# Reading an antibody interface on ferrous iron transport protein A

The starting design is an antibody Fv modelled against ferrous iron transport protein A from Eubacteriales. All structures and outcomes here reflect a computational prediction of the interface, and none comes from an experiment.

Target sequence: MPLIMAETGKCYTVKEIRGGKEAKHRLEKLGFVEGAAIEIISRQGGNTIVKVFECRVAIGAGMATKIIV

Starting design: VH: EVQLVESGGGLVKPGGSLKLSCAASGFDFEDHIMSWVRQTPEKRLEWVAMIMPDGSRIYYPDSVKGRFTISRDNAKNTLYLQMSSLRSEDTAMYYCARYISSDKFQYWGQGTLVTVSS VL: DIQMTQSPASQSASLGESVTITCLASQTISDALAWYQQKPGKSPQLLIYAADTLVDGVPSRFSGSGSGTKFSFKISSLQAEDFVSYYCQQMLSTPFTFGGGTKLEIK

Predicted complex (target, then binder):
């Protein structure tokens, strides 16, 4: 399922990153790669706050639809 | 063809230092998470270090923290592992690995042997 | 640290049989579990990530399952090239620890 649909307070593992080369590169630079564990911390103002590789990252709704868990 | 070629292994005395290199080719090195993993003579696998594509985040287990430094030179497509204060338990085959990414492949080099012995 | 207990340490089986290898995590790791194959004299190769997701090109006779603390790796219809070593690795949090390995031997 897309990350935007994922439950707050739960852990998931990235199964796929969708989108164009630039979007994939941007997400992978932040640690969103296949097999990476992520925790959904909160949602606020259209943003999803996640923890990936021990770092909290805010991602917008558009990017959250590209991360499949 | 993706290739990872480690070098710099050898025999070193306890307390000594060694710098490993991993030459990468066949992919856009700067876009990928890289890691070092070692395999002991007893065939145990141990994760040693991980570095983000831009070098901004670096991770170590407590067993090597303060003694080992992972680094990368994206202009030269090369990953490094600087090892210091080496101990006999650091004896292992050291592998360079590219973390899995959107092409759904993970790649490992052939390894370079480090032997720590007095 | 999250400890990974892999069993069995070795397993004998015949061509065409199915085998199951188990990894137990000392605490929940959700589905953040990878499985590796290692042929003699070669580096490990990733087969499965996220507990059940096959890497592209991995034969469908390999499968993974589990969530939380208990994970299974199954090989259906064993072929000669499958009699090698296998490892699990938890990927939830550092240090990313491996199981102790399973050597699969032909009977």

Heavy and light chain residues carry the prefixes H: and L:, and unprefixed residues belong to the target. Numbering runs sequentially along each chain rather than following an antibody scheme.

The heavy chain surrounds the target's F53 with H:I33, H:M50, H:M52 and H:Y59, joined by L:F96. H:D31 and H:S102 reach the helical residues K24, H25 and E28. The light chain lies along C11, T13 and K15, where L:D52 forms a salt bridge. Each step is compared with the parent sequence, meaning the best design so far.

## Step 1: H:I33Q

H:I33, in CDR-H1, rests against V33 and F53. Replacing it with glutamine is predicted to destabilize the complex. The glutamine keeps F53 but loses V33, while H:M52 slips off F53 and L:T94 loses its hydrogen bond to E54. A polar amide probably suits this hydrophobic patch poorly. The parent sequence stays.

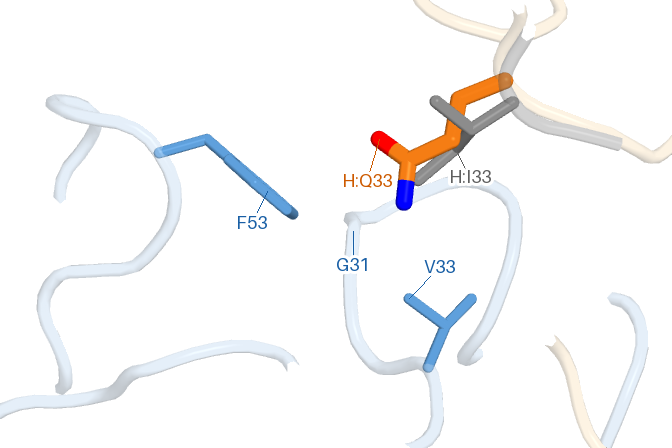
H:I33Q near G31, V33 and F53, with the old side chain gray, the new one orange and target residues blue. Throughout, dashed lines are the polar contacts of just the one model drawn; the text goes by what most predictions agree on, which may be fewer bonds.

## Step 2: H:P53K and H:I100L

H:P53 only grazes E28 and K29, and H:I100 leans on E34. The pair is predicted to diminish binding sharply and is dropped. No reliable pose emerges. Losing proline may loosen CDR-H2, and lysine may repel K29, but neither mutation is tested alone.

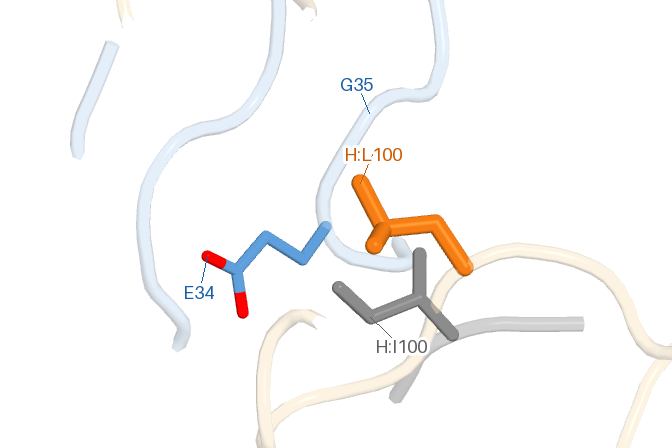
H:I100L beside E34 and G35.

## Step 3: H:Y99L, H:S101V, H:S102R and L:F96Y

H:Y99 contacts V33, H:S101 brushes E28 and E34, and L:F96 meets F53. H:S102 touches K24 and hydrogen-bonds to E28 and E34. Together these mutations are predicted to destabilize the complex, so the parent stands.

H:R102 gains a salt bridge to E28 and L:Y96 retains F53, but H:V101 makes little contact and H:L99 nothing steady. Links to K24, H25, V33 and E34 disappear, which apparently outweighs the new charge pair.

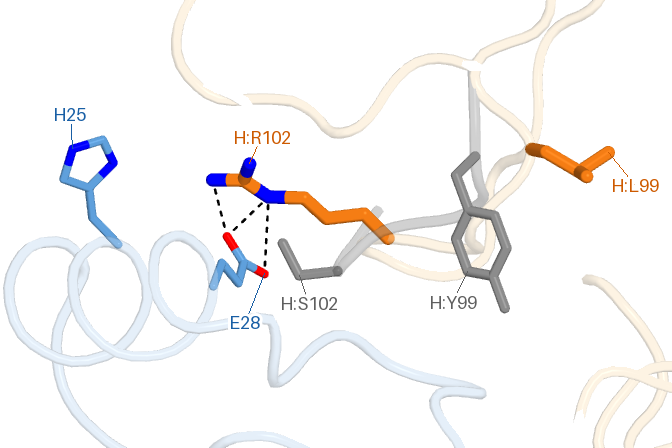
H:S102R and H:Y99L with H25 and E28, the old binder overlaid on the new pose.

## Step 4: H:S102G, H:K104R, L:S30G and L:Y49A

H:S102 bonds to E28 and E34, H:K104 skims K15, and L:S30 bonds to the C11 backbone. The framework residue L:Y49 bonds to the K15 backbone and covers K15, E34 and G35. A large drop in binding is predicted, and the set is discarded. The model cannot place this variant with confidence, plausibly because side chains are stripped from several contact points at once.

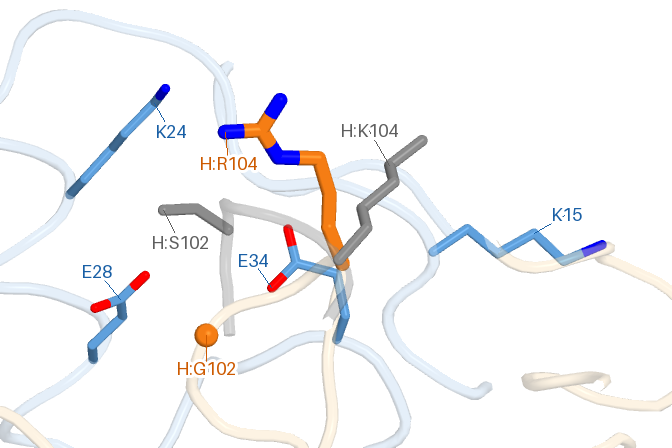
H:S102G and H:K104R overlaid on the parent pose near K15, K24, E28 and E34.

## Step 5: H:D31Y

H:D31 sits against H25 and hydrogen-bonds to it. Tyrosine here is predicted to stabilize the complex, and this variant becomes the parent sequence. The hydrogen bond goes, but the ring lies against both H25 and K29. Broader coverage of the helix seems worth more than one exposed polar bond, for which water competes.

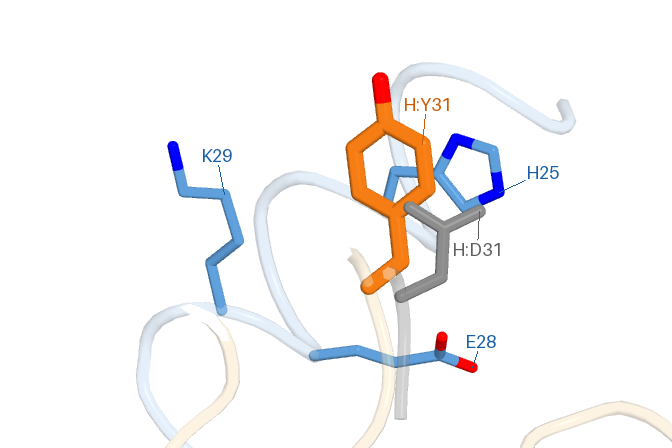
H:D31Y alongside H25, E28 and K29.

## Step 6: L:T53S

L:T53 has only marginal contact with K15. Serine is predicted to leave binding essentially unchanged, and threonine is retained. The contact remains marginal, so the methyl group probably matters little. Elsewhere, H:H32 replaces H:S102 in bonding to E28, and the L:A50 backbone gains a bond to K15.

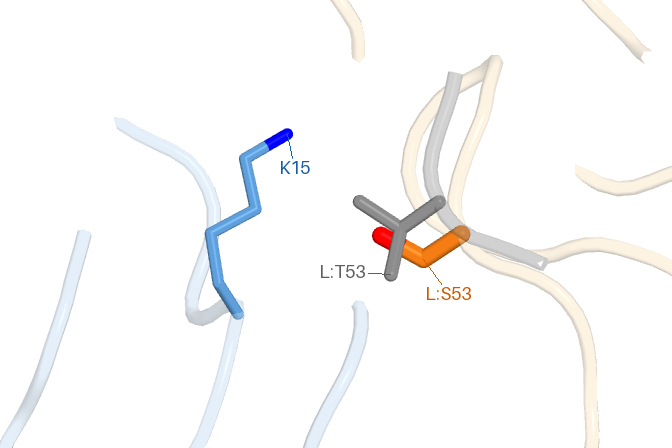
L:T53S next to K15.

## Step 7: H:Y99R, L:D31G, L:L92F and L:T94N

In the current parent, H:Y99 just reaches F53, L:L92 grazes A37 and L:T94 brushes E54, while L:D31 hydrogen-bonds to T13. The combination is predicted to boost binding, and all four mutations carry forward.

H:R99 settles against V33 and F53, and L:F92 covers C11 and A37. L:G31 gives up the bond to T13, but the L:A32 backbone forms one. L:N94 stays peripheral, and minor light chain contacts with G35 and K15 lapse. Fuller packing at H:99 and L:92 is a plausible explanation, though no single mutation can claim the gain.

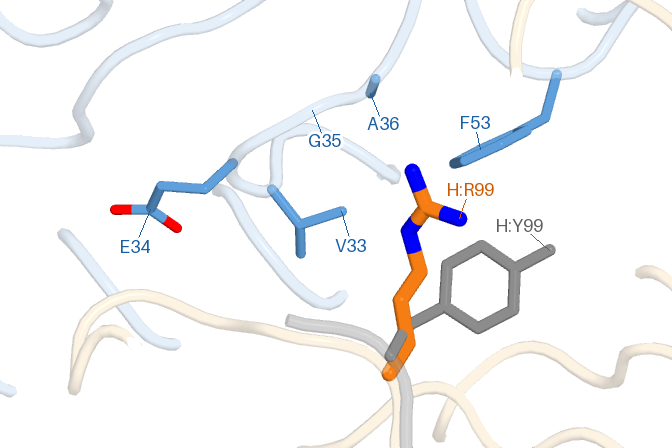
H:Y99R among V33, E34, G35, A36 and F53.

## Step 8: H:Y59V and H:R99G

H:Y59 bonds to the F53 backbone and lies across F53 and E54, while H:R99 contacts V33 and F53. Shortening both is predicted to diminish binding, so neither change is kept. Valine hardly reaches the target, and glycine makes no lasting contact. New interactions from H:I33 and L:N94 apparently cannot replace the lost packing around F53.

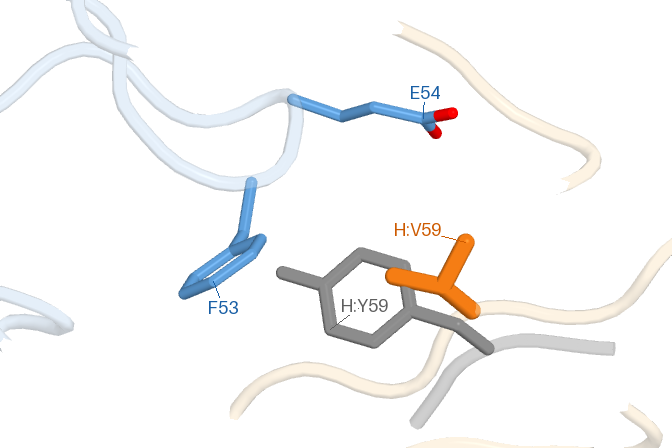
H:Y59V beside F53 and E54.

## Step 9: H:Y59E and H:I100D

H:Y59 lies against F53 and E54, and H:I100 against E34. These mutations are predicted to destabilize the complex severely and are set aside. No dependable pose is found. Each puts a carboxylate where the parent meets a target glutamate, making charge repulsion a likely contributor.

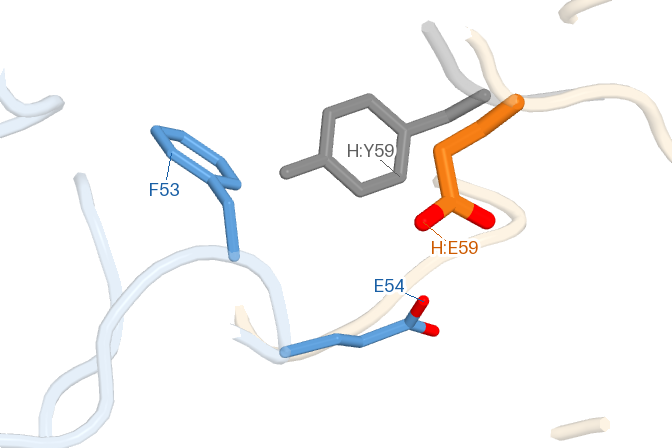
H:Y59E overlaid on the parent pose at F53 and E54.

## Step 10: H:M52F and H:F105E

H:M52 touches F53, whereas H:F105 has no consistent contact with the target. The pair is predicted to stabilize the complex and joins the parent sequence. H:F52 spans K29, G31 and F53, although H:R99 moves off F53. H:E105 also stays clear of the target. The ring's wider reach is a tempting explanation, but this step cannot separate the two mutations.

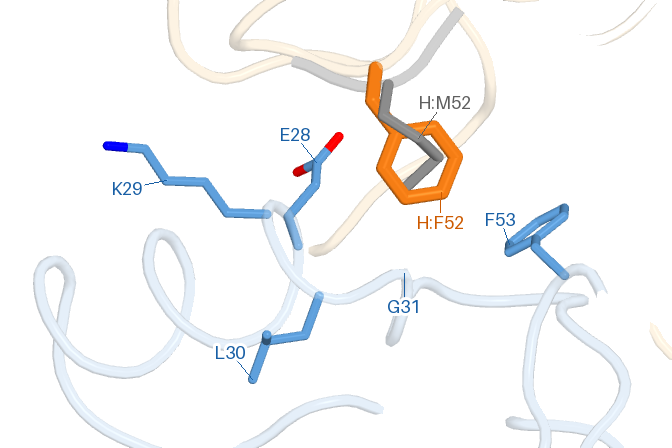
H:M52F with E28, K29, L30, G31 and F53.

## Step 11: H:Y59N and H:R99K

H:Y59 still holds F53 and E54, and H:R99 now contacts V33 and bonds to the E34 backbone. The substitutions are predicted to diminish binding, leaving the parent in place.

Asparagine loses F53 and scarcely meets E54. Lysine touches V33 and F53 but lacks the E34 bond, and the contacts of L:S30 with C11 and L:F92 with A37 also go. Preserving polarity or charge seems insufficient when reach and bonding geometry change.

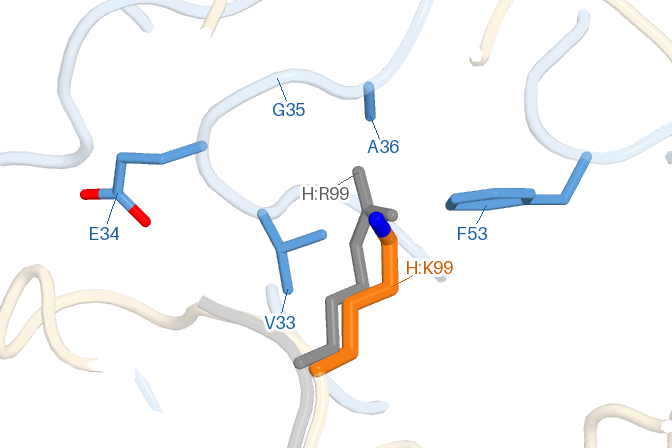
H:R99K near V33, E34, G35, A36 and F53.

## Step 12: H:F52M

H:F52 contacts K29, G31 and F53. Restoring methionine is predicted to have little effect on binding, and phenylalanine stays. Methionine touches only F53, and L:S30 loses its bond to C11, with no evident cost. The ring's extra contacts therefore do not explain step 10. H:F105E may have contributed indirectly, but the contacts do not show how.

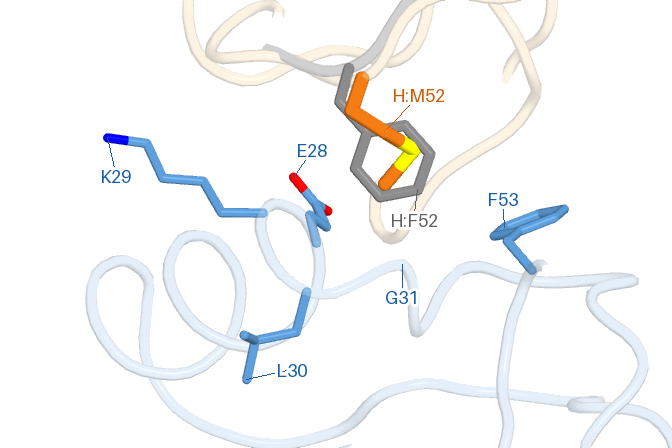
H:F52M with E28, K29, L30, G31 and F53.

## Step 13: H:S101P, L:G31W, L:Y49K and L:T53V

H:S101 skims E28, V33 and E34, L:G31 skims T13, and L:T53 skims K15. L:Y49 bonds to the K15 backbone and rests on K15 and E34. This set is predicted to destabilize the complex greatly and is abandoned. With no trustworthy pose, the causes remain guesses: proline may distort CDR-H3, tryptophan may crowd T13, and lysine may repel K15.

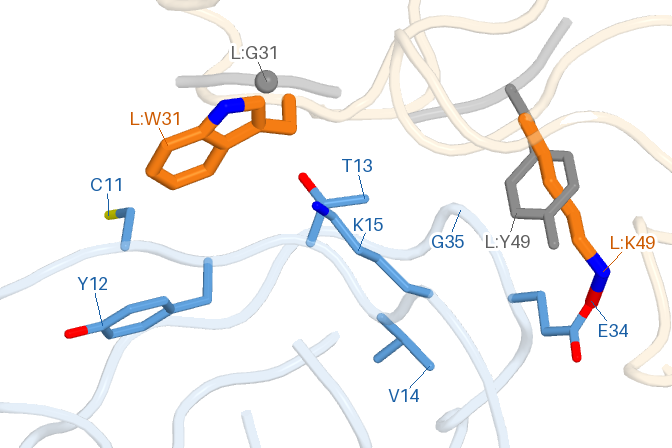
L:Y49K and L:G31W near C11, T13, K15 and E34.

## Step 14: H:M50V and H:R57Q

H:M50 contacts F53. H:R57 lies against C55 and hydrogen-bonds to the backbone of L30, V52 and F53. The changes are predicted to diminish binding substantially and are not adopted.

Valine falls short of the target, and glutamine keeps only C55. H:I33 picks up F53 without rescuing the design. Arginine can donate hydrogen bonds to several carbonyls at once, so losing it probably matters, though the missing methionine may share the cost.

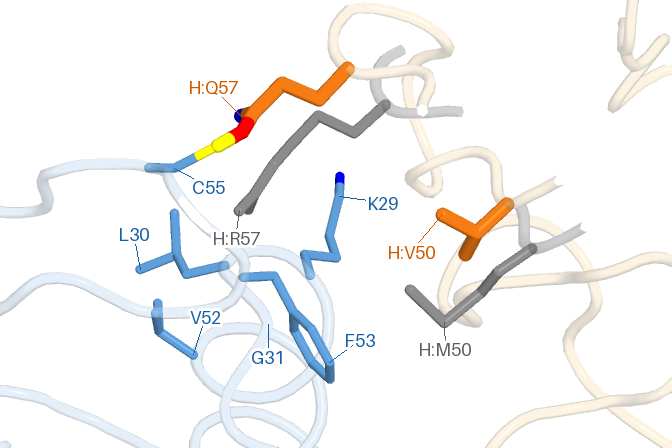
H:R57Q and H:M50V around L30, V52, F53 and C55.

## Step 15: H:P53A, H:R57F, H:S101V and L:S30E

H:P53 touches K29, and H:S101 sits at the fringe of the interface. H:R57 bonds to the backbone of L30, V52 and F53, and L:S30 to that of C11. Marked destabilization of the complex is predicted, so the parent remains.

H:A53 keeps K29, H:V101 stays marginal, and L:E30 touches C11 without bonding. H:F57 contacts F53, E54 and C55 but cannot replace the arginine's hydrogen bonds. H:Y59 also loses F53, and H:I33 loses V33. Added packing, including new CDR-H1 contacts with the helix, seems a poor trade for these losses.

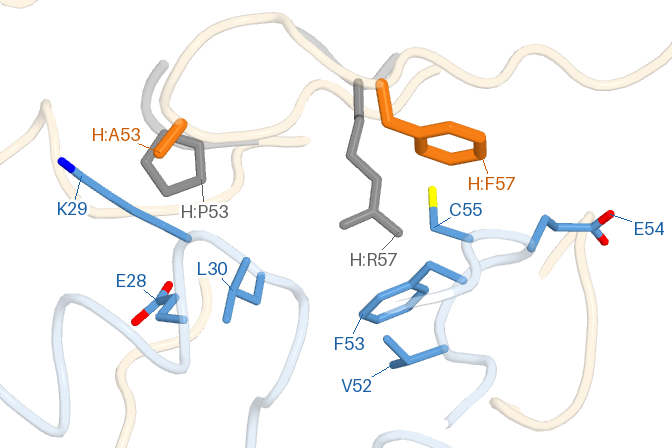
H:R57F and H:P53A near K29, L30, V52, F53, E54 and C55.

## Step 16: H:Y31H, H:M50V, H:F52I and L:Y49R

H:Y31 rests on H25, H:M50 on F53, and H:F52 on K29, G31 and F53. L:Y49 holds K15 and E34. The mutations are predicted to diminish binding steeply, and none is kept. The pose is too uncertain to read. Smaller side chains around F53 and a positive charge beside K15 could both contribute.

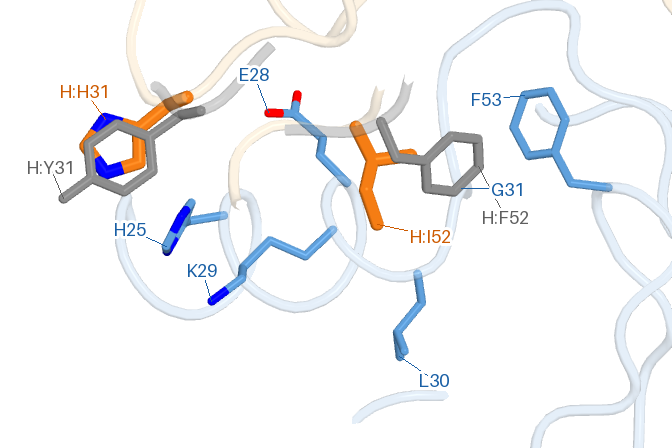
H:F52I and H:Y31H near H25, K29, G31 and F53.

## Step 17: L:Y49L

L:Y49 bonds to the K15 backbone and lies against K15 and E34. Leucine alone is predicted to destabilize the complex, so tyrosine stays. Leucine retains E34 but loses K15, which L:A50 now touches, and the L:S30 bond to C11 lapses. The position appears to need tyrosine's reach and hydroxyl, consistent with the alanine, lysine and arginine variants, although those carried other mutations.

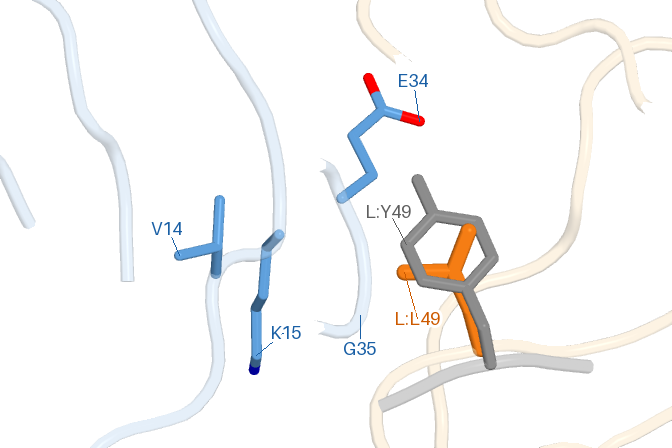
L:Y49L beside V14, K15, E34 and G35.

## The resulting design

The best design is the parent sequence from step 10. It carries H:D31Y, H:M52F, H:Y99R, H:F105E, L:D31G, L:L92F and L:T94N. Its interface is modelled with confidence, and it is predicted to bind far better than the start.

Final design: VH: EVQLVESGGGLVKPGGSLKLSCAASGFDFEYHIMSWVRQTPEKRLEWVAMIFPDGSRIYYPDSVKGRFTISRDNAKNTLYLQMSSLRSEDTAMYYCARRISSDKEQYWGQGTLVTVSS VL: DIQMTQSPASQSASLGESVTITCLASQTISGALAWYQQKPGKSPQLLIYAADTLVDGVPSRFSGSGSGTKFSFKISSLQAEDFVSYYCQQMFSNPFTFGGGTKLEIK

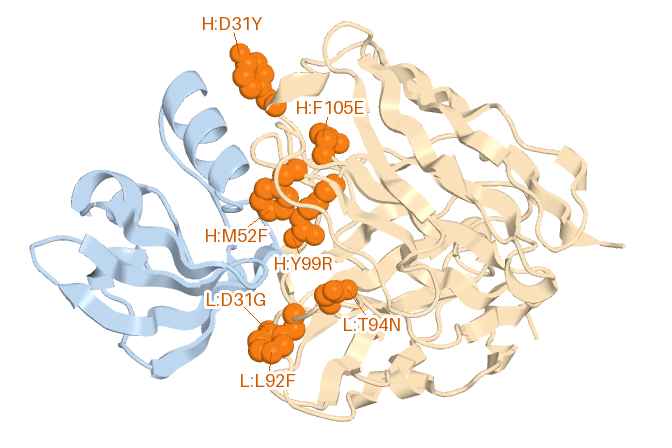
The final complex, with the target pale blue, the binder pale orange and side chains that differ from the start as orange spheres.

## What this target wants from a binder

The predictions favor a hydrophobic surround for V33 and F53, supplied by H:I33, H:M50, L:F96 and either phenylalanine or methionine at H:52. They also favor long side chains that hydrogen-bond to the target's backbone: H:R57 at L30, V52 and F53, H:Y59 at F53, H:R99 at E34 and L:Y49 at K15.

At the edges, tyrosine is preferred over aspartate at H:31, against H25, and L:F92 over C11 and A37 belongs to a favorable combination. Support is most direct for H:Y31, H:I33 and L:Y49, where single mutations isolate the effect. Most other preferences are inferred from grouped changes.

The predictions argue against shortening the backbone-bonding side chains, putting a polar residue at H:33, or placing acids opposite E34 and E54. Positive charge at L:49, beside K15, is also suspect. Extra contacts alone are an unreliable guide, especially when they come at the expense of those backbone hydrogen bonds.